Minibinder design against a hydrophobic surface of inositol monophosphatase

This site on bacterial inositol monophosphatase asks a binder to cover a broad, uneven, mostly nonpolar surface. Its strands and helices present aliphatic and aromatic side chains, with charged and polar groups nearby. The starting binder is a 68-residue helical protein that meets the site mainly through its second and third helices.

Target sequence: MVIRAGDAAMQRFREGVIPDKKPDRSPVTAADREVERTIRDYVLSEYPHAEFFGEETGTHGNNPDLRFVVDPIDGTRAFVRGLPTWSVLLGIEAAGVPVVGIAYMPACGDFFSAVQGHGATHNGRRVRVSKVGPLADATVTHGCLQQFTESGLAAALVRLADTTDSARGFPDFDGYRQVLLGRSDAMVDPGVKPYDICAAAVLIREAGGRLTSIEGEETIYGGSAIASNGVIHDELVAALRATPQK

Starting binder: GDEELLRELREELEEFDPEKFSVEDLIFLFIRSIARLAKRMGGPIDVPVIIRAARIIIDFFEEKMRRR

Here is the predicted structure of the unmutated complex.
């Protein structure tokens, strides 16, 4: 009984009490880790040559044939505060390429899925990114402010304000959800692990968008992400890049 | 061949009773089905077959979710 994380997490979420002080994330993080480990052990018992990548067990292997990229509770900070934006994320890489993406947001009732070459769906219905351009007309969602400063990207955050029509902070997968639904034209996420964005990489691509690192490299292993409608992507990469003086 | 692997996958999916499983159980069944398929390949991963299998599993899940 290895995939009960969403049900158990949802029960705890519904039973939440308004906090008098900063909530403790330790029990949620511990449960997340145990579910992740249980899934890992099952996968490897069935196919020992697979790789499993998650917060506790991940490897960044060379040329893996099949890698399961799992985040059983993405957005634990949101979860303990009673925000509905946390998610269960599954990505599958085959021969080094992300080919399957699944994101489930139990508190929101949102199920996203994509397979390479077959498009993206939301609750069984096809979804596509927006077609808004240029960048100056764009609505952009962005990740955690602390991650911008910790990654040395405070200037990039200012450039979002200077180059777009609107920029708003959206937590965790929720920023990517808005891009997938065409409500946001891009998501800028300055500090990510592969398990945060593997599902999004497939979903965004199959919805007609692009996902790269902030530097513009098509990878989920770059430590950052820009997911966009594609129309504004190169402009956004250029706007966020530190440009040397000539 | 490939068609035999995909046929076995469809048979395994039909054995599940979606009325007894949560959405999270369906995600686990997805992972299990792909891992088992990969095991049955016996050799190098055939990426096109993985993609076809994933499509079959997603179609199955989406049909069952519409009924809930």
């Amino acid at each position: 009984m290895v995939i009960r994380a969403g049900d158990a997490a949802m029960q705890r979420f519904r039973e939440g009490v308004i906090p008098d002080k900063k909530p403790d994330r330790s029990p949620v993080t511990a449960a997340d880790r145990e579910v992740e480990r249980t899934i890992r052990d099952y996968v490897l018992s069935e196919y020992p040559h697979a790789e499993f990548f998650g917060e506790e067990t991940g490897t960044h292997g060379n040329n893996p044939d099949l890698r399961f990229v799992v985040d059983p509770i993405d957005g634990t900070r949101a979860f303990v505060r009673g925000l509905p934006t946390w998610s269960v994320l599954l990505g599958i890489e085959a021969a080094g390429v992300p080919v399957v993406g699944i994101a489930y947001m139990p508190a929101c009732g949102d199920f996203f899925s994509a397979v390479q070459g077959h498009g993206a769906t939301h609750n069984g219905r096809r979804v596509r990114v927006s077609k808004v351009g240029p960048l100056a007309d764009a609505t952009v969602t962005h990740g955690c402010l602390q991650q911008f400063t910790e990654s040395g990207l405070a200037a990039a955050l200012v450039r979002l304000a200077d180059t777009t029509d609107s920029a708003r902070g959206f937590p965790d997968f929720d920023g990517y959800r808005q891009v997938l639904l065409g409500r946001s034209d891009a998501m800028v996420d300055p500090g990510v692990k592969p398990y945060d964005i593997c599902a999004a990489a497939v979903l965004i691509r199959e919805a007609g968008g692009r996902l790269t690192s902030i530097e513009g490299e098509e990878t989920i292993y770059g430590g950052s992400a820009i997911a966009s409608n594609g129309v504004i992507h190169d402009e956004l990469v250029a706007a966020l890049r530190a440009t040397p003086q000539k | 061949g490939d068609e035999e692997l995909l046929r076995e996958l469809r048979e395994e999916l039909e054995e599940f009773d979606p009325e007894k499983f949560s959405v999270e159980d369906l995600i686990f069944l997805f992972i299990r089905s792909i891992a088992r398929l990969a095991k049955r390949m016996g050799g190098p991963i055939d990426v096109p077959v993985i993609i076809r299998a994933a499509r079959i599993i997603i179609d199955f899940f989406e049909e069952k979710m519409r009924r809930r």

All structures and binding outcomes here are computed predictions, not measurements. Every mutation is in the binder, and each variant is built on and compared with the current lead, initially the starting design.

Valine 23 to serine with phenylalanine 30 to lysine yields a much looser predicted binder. Phe30 lies against target Ile92, Val100 and Ile102, whereas Lys30 keeps only Ile102, and Ser23 gives up target Tyr104. Placing a charge among nonpolar strand residues is a plausible cost, though the two mutations are not separated.

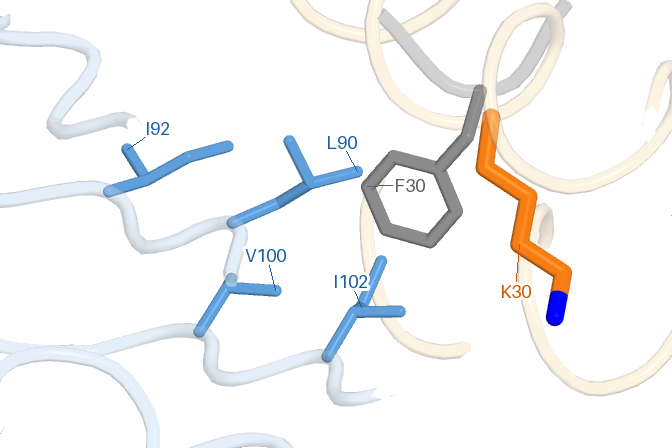
Phenylalanine 30 to lysine beside target Leu90, Ile92, Val100 and Ile102, with the old side chain gray, the new one orange and target residues blue. These views use one predicted model apiece and draw its polar contacts as dashes; only those that persist from model to model count as bonds in the text.

Isoleucine 27 to leucine with isoleucine 51 to leucine appears to improve predicted binding. Ile27 meets target Leu90, while Leu27 also reaches Ile39, Val70, Pro72 and Val88. Moving the branch one carbon outward may let the side chain fit further into this nonpolar pocket. Leu51 retains target Val99, Val115 and Gln116, and may contribute too. Both mutations are carried forward.

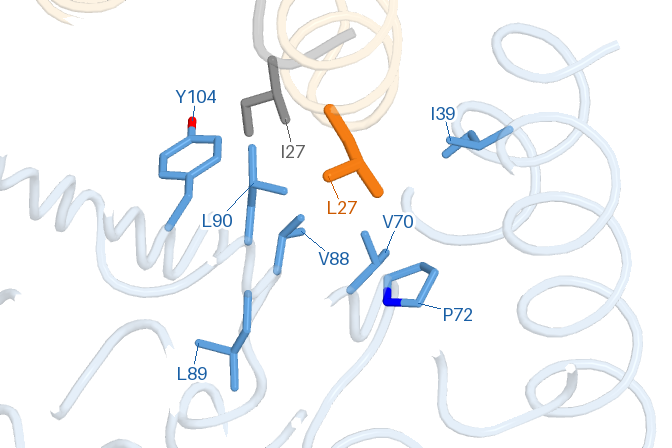
Isoleucine 27 to leucine among target Ile39, Val70, Pro72, Val88 and Leu90.

With valine 23 to glycine and methionine 65 to isoleucine, the modelled complex seems more tightly bound. Val23 rests on target Tyr104 and Pro106, while Gly23 only grazes Val88 and Tyr104. Ile65 keeps the methionine's partners, target Tyr104 and Phe111. These local contacts do not explain the gain, although binder Arg55 adds contact with target Val115 and a hydrogen bond to His118. Both mutations join the current lead.

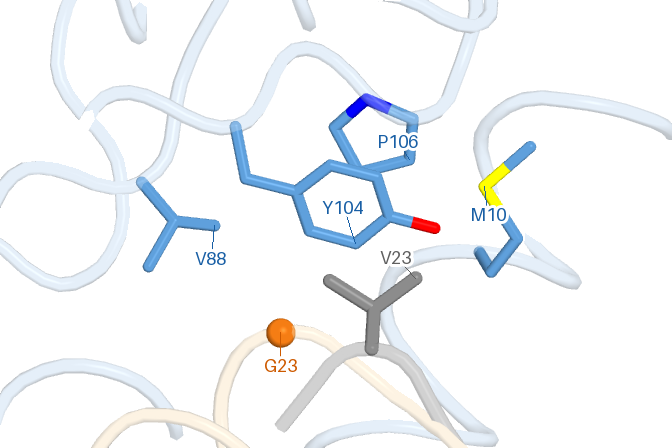
Valine 23 to glycine near target Val88, Tyr104 and Pro106.

After phenylalanine 16 to tyrosine and isoleucine 31 to alanine, predicted binding moves neither clearly up nor down. Tyr16, in a loop, just brushes target Ile3. In the second helix, Ile31 fits against target Ile39, Val43, Phe68 and Leu90, and alanine leaves only faint contact. That packing seems more dispensable than it looks, unless other changes compensate. The current lead stays.

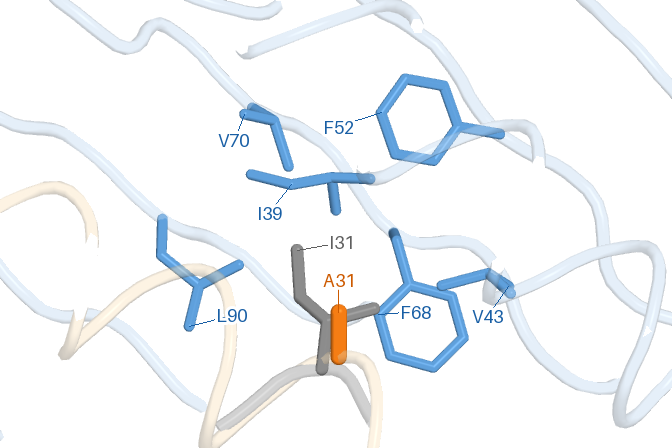
Isoleucine 31 to alanine among target Ile39, Val43, Phe68 and Leu90.

Lysine 20 to phenylalanine and glutamate 24 to aspartate: predicted binding holds steady against the current lead. Lys20 has no stable partner, and Phe20 only skims target Arg4 and Asp7. Asp24 keeps target Val35 and adds Ala5 and Gly6, with a hydrogen bond to the Gly6 backbone. Such a bond may do little more than replace one to water. Neither mutation is kept.

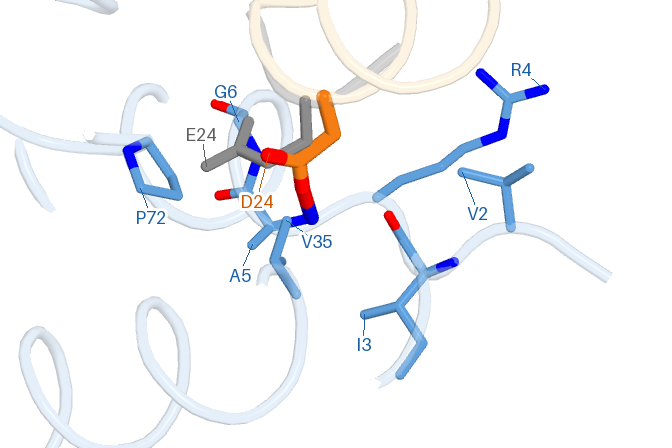
Glutamate 24 to aspartate near target Ala5, Gly6 and Val35.

As a result of alanine 54 to valine and arginine 55 to histidine, predicted affinity decreases sharply. Both third-helix positions keep their target neighbours, Val100 for the first and Val115 and His118 for the second, but the hydrogen bond to His118 disappears. The variant with Ala31 loses that bond without evident harm, so crowding by valine is another candidate. Binder Phe28, Phe30 and Ile34 also shed contacts, as they might if the helices sat less closely.

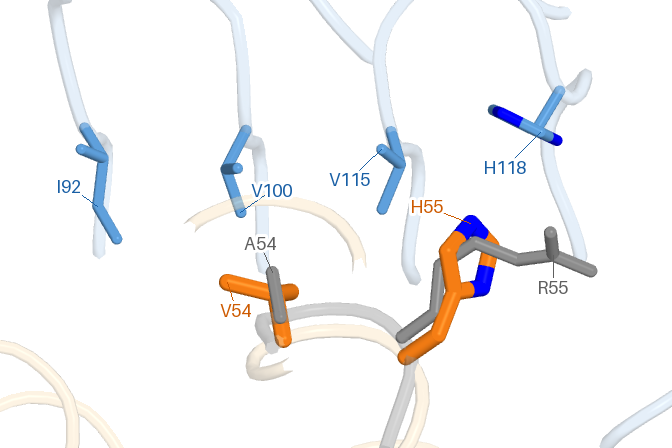
Alanine 54 to valine and arginine 55 to histidine beside target Val100, Val115 and His118.

Glycine 23 to proline, aspartate 25 to glutamate and isoleucine 31 to serine together yield a binder predicted to be about equivalent to the current lead. Pro23 settles against target Val88, Tyr104 and Pro106, Glu25 comes just within reach of Arg4, and Ser31 retains only Phe68. Gains and losses may cancel, or position 31 may simply tolerate small residues. None is adopted.

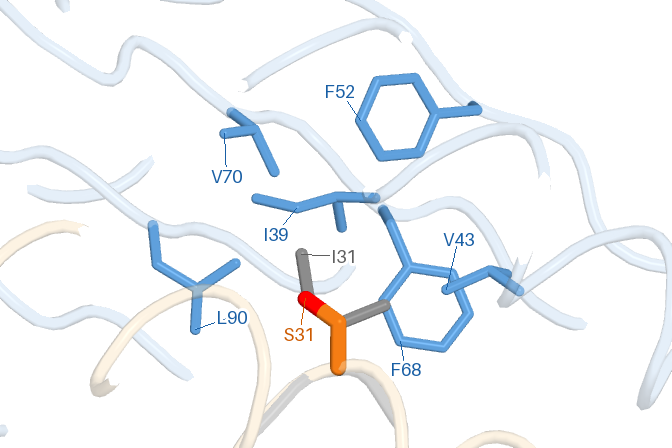
Isoleucine 31 to serine among target Ile39, Val43, Phe68 and Leu90.

The combination of phenylalanine 30 to valine, leucine 51 to aspartate and arginine 55 to lysine appears to impair predicted binding severely. The binder shifts on the target. Val30 keeps target Leu90 but loses Ile92 and Ile102, and Lys55 touches target His118 without a hydrogen bond. Asp51 trades packing against target Val99 and Val115 for a hydrogen bond to Gln116. A carboxylate probably suits those valines poorly, but the blame cannot be divided.

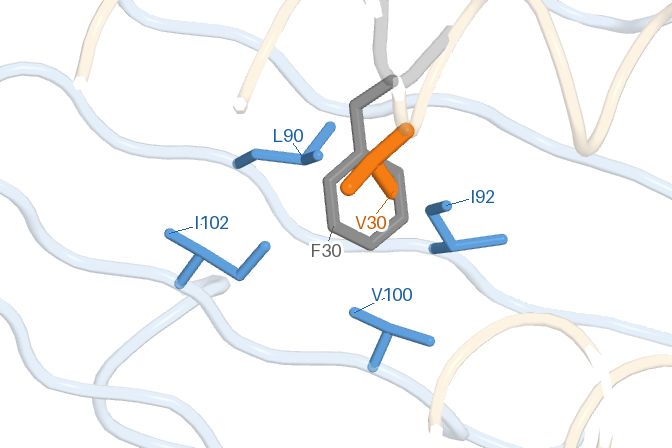
Phenylalanine 30 to valine beside target Leu90, Ile92, Val100 and Ile102.

With proline 18 to arginine and leucine 27 to valine, the modelled complex seems far more loosely bound. Leu27 spans target Val70, Pro72, Val88 and Leu90, while the shorter valine reaches only Val88. This supports the idea that the pocket rewards leucine's reach. Position 18 has no lasting target contact in either form, though removing proline could alter its loop.

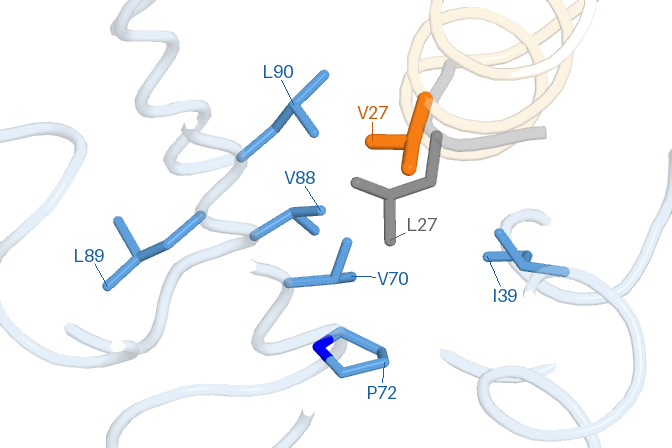
Leucine 27 to valine among target Val70, Pro72, Val88 and Leu90.

After leucine 26 to proline, arginine 36 to glutamate and leucine 51 to phenylalanine, predicted binding moves steeply downward. The binder cannot be placed reliably, so only the old contacts offer clues. Leu26 covers target Tyr104 and Phe111, and proline could disrupt its helix. Arg36 donates a hydrogen bond to target Tyr42, and glutamate could be repelled by target Glu46. Phe51 may be too bulky against target Val99 and Val115.

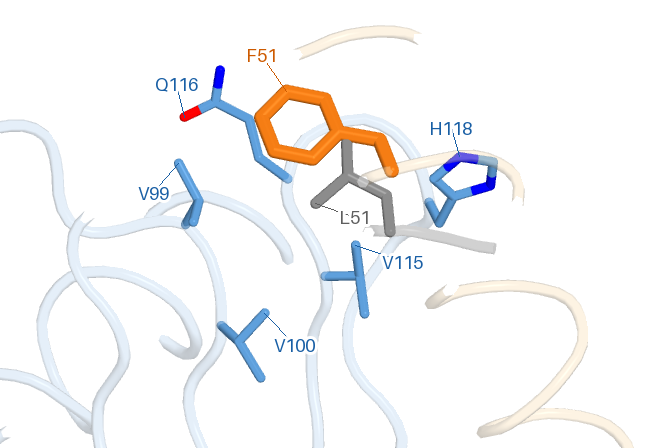
Leucine 51 to phenylalanine with target Val99, Val115 and Gln116.

Alanine 38 to glycine and alanine 54 to glutamine: predicted binding deteriorates greatly. No dependable arrangement of the complex emerges. In the current lead, Ala38 rests on target Tyr47 and Ala54 on target Val100. Glycine removes a methyl group and tends to destabilize helices, while glutamine brings a long polar side chain to a nonpolar contact. Either could account for the loss.

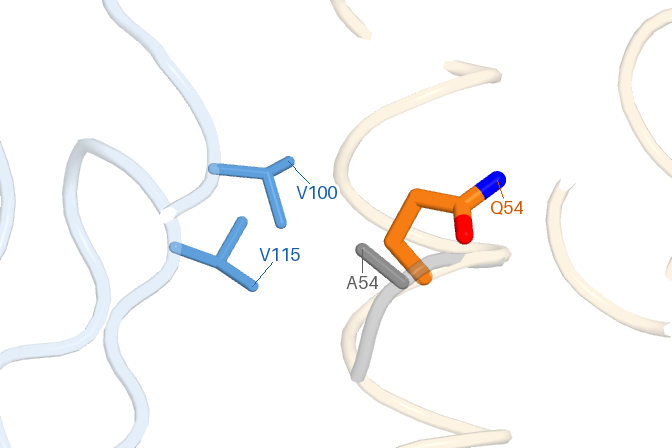
Alanine 54 to glutamine with target Val100 and Val115.

As a result of alanine 35 to leucine and alanine 54 to isoleucine, computed affinity decreases. Ala35 makes only light contact, whereas Leu35 presses against target Tyr42, Val43, Tyr47 and Phe68. Ile54 still meets target Val100. Meanwhile, binder Leu27 loses target Val70 and Pro72, and binder Leu26 loses target Phe111. The added bulk may prop the binder away from its other contacts.

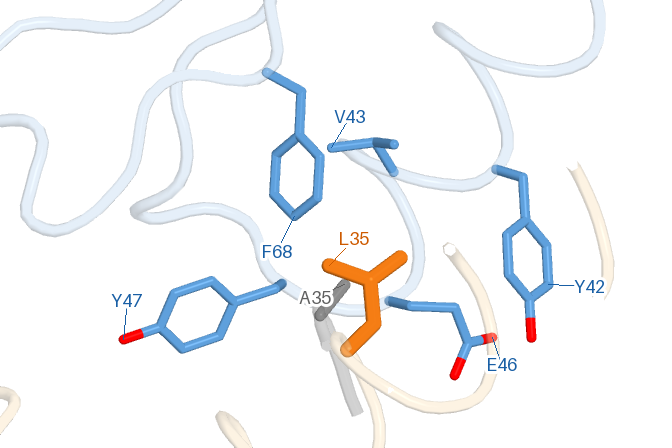
Alanine 35 to leucine beside target Tyr42, Val43, Tyr47 and Phe68.

Glutamate 24 to tyrosine with arginine 36 to alanine yields a looser predicted binder. Tyr24 keeps target Val35, adds Gly6, Pro72 and Ile73, and hydrogen bonds to the Pro72 backbone. Ala36 loses the arginine's bond to target Tyr42 and finds no stable replacement. That loss may outweigh the new contacts, or the tyrosine may itself disturb the fit, since binder Leu26 also leaves target Tyr104.

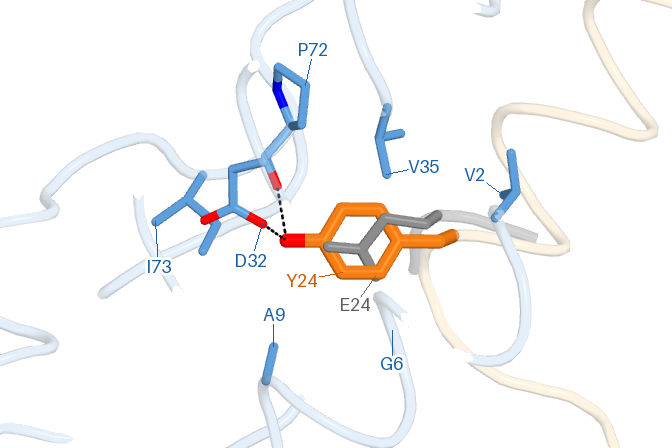
Glutamate 24 to tyrosine near target Gly6, Val35, Pro72 and Ile73.

Phenylalanine 28 to aspartate with arginine 32 to tyrosine appears to impair predicted binding. Phe28 lies on target Ile39 and Tyr42, while Asp28 instead forms a salt bridge with target Arg4. Tyr32 keeps the arginine's contact with target Tyr42 and adds Val2 and Ile39. The ion pair and new ring may not repay the loss of the phenylalanine's nonpolar packing.

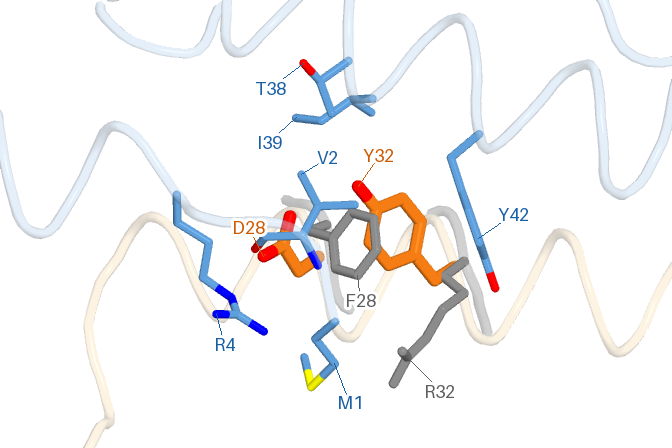
Phenylalanine 28 to aspartate and arginine 32 to tyrosine near target Val2, Arg4, Ile39 and Tyr42.

With phenylalanine 61 to isoleucine, glutamate 62 to threonine and arginine 68 to glutamine, the modelled complex seems more tightly bound. Ile61 and Thr62 both stay on target Phe111, although the glutamate's hydrogen bonds to target Ser113 and Thr121 are gone. Gln68 lightly touches target Tyr104, where arginine has no steady partner. The contacts give no clear explanation, but smaller, uncharged residues may suit this aromatic patch. All three mutations are carried forward.

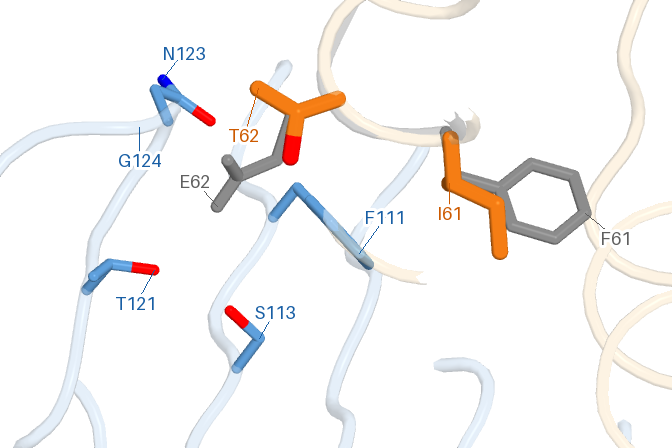
Phenylalanine 61 to isoleucine and glutamate 62 to threonine beside target Phe111, Ser113 and Thr121.

After glutamate 24 to alanine and phenylalanine 30 to alanine, predicted binding stays roughly level. Ala24 only grazes target Gly6 and Val35. Ala30 reduces broad packing across target Leu90, Ile92, Val100 and Ile102 to a glancing contact with Leu90. The ring therefore seems dispensable here, suggesting that the earlier losses involving position 30 arise from the particular replacements or their companion mutations. The current lead stays.

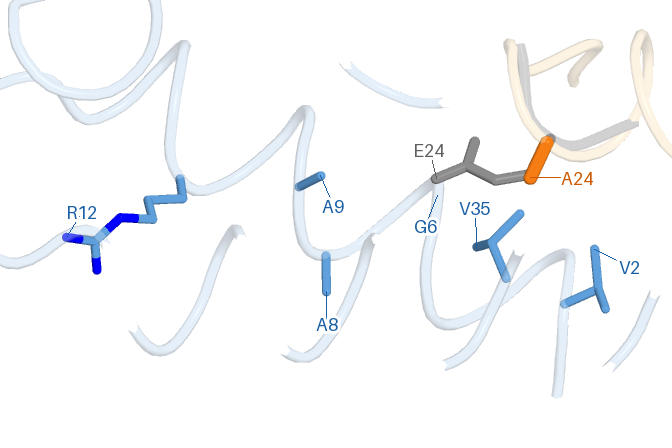
Glutamate 24 to alanine near target Gly6, Ala9 and Val35.

Phenylalanine 16 to tyrosine, isoleucine 31 to alanine and lysine 39 to arginine: predicted binding holds about steady. Tyr16 remains marginal, brushing target Val2, and Ala31 keeps only target Phe68. Arg39 turns the lysine's faint contact with target Glu46 into a salt bridge, but the combination brings no net benefit and is not kept.

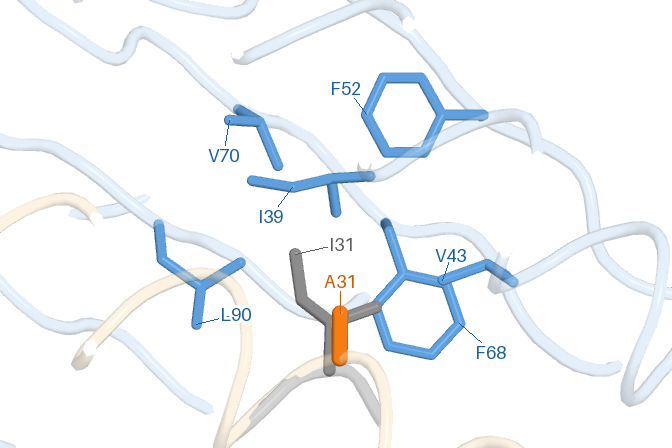
Isoleucine 31 to alanine with target Ile39, Val43, Phe68 and Leu90.

The best design overall is the lead that carries Gly23, Leu27, Leu51, Ile61, Thr62, Ile65 and Gln68, and it is predicted to bind far better than the starting binder.

Final binder: GDEELLRELREELEEFDPEKFSGEDLLFLFIRSIARLAKRMGGPIDVPVILRAARIIIDFITEKIRRQ

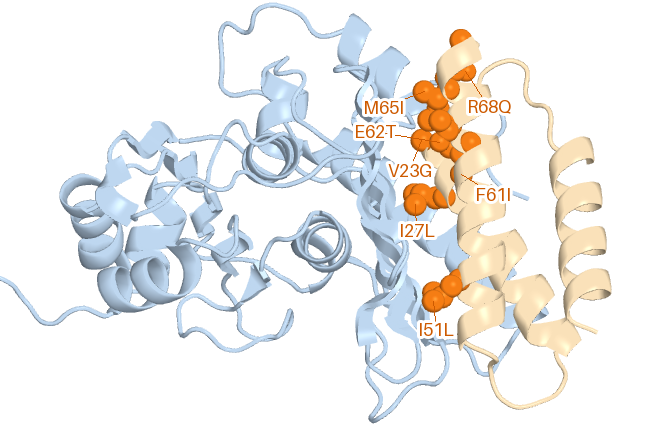
The final complex, with the target pale blue, the binder pale orange and side chains that differ from the start as orange spheres.

The predictions favor a closely fitted, largely nonpolar face across two helices. On the binder's second helix, the best-supported choice is leucine at 27, reaching target Val70, Pro72 and Val88. Around it, they favor keeping Leu26 on target Tyr104 and Phe111, Phe28 on target Tyr42, Ala38 on target Tyr47, and Arg36 paired with target Tyr42 and Glu46. On the third helix, they favor an aliphatic residue at 51 against target Val99 and Val115, alanine at 54 against target Val100, arginine at 55 beside target His118, and compact, uncharged residues at 61, 62 and 65 over target Phe111. Each preference is an inference, because every variant combines mutations.

Binder positions 30 and 31 make broad contacts yet accept alanine in the combinations tried, and extra contacts at 24 or 39 come with no predicted gain. The predictions disfavor variants that put charge at nonpolar positions 28, 30 or 51, shorten Leu27, enlarge Ala54, replace Arg36, or introduce proline at 26 or glycine at 38. Overall, they favor side chains that fit the available space over those that merely touch more of the target.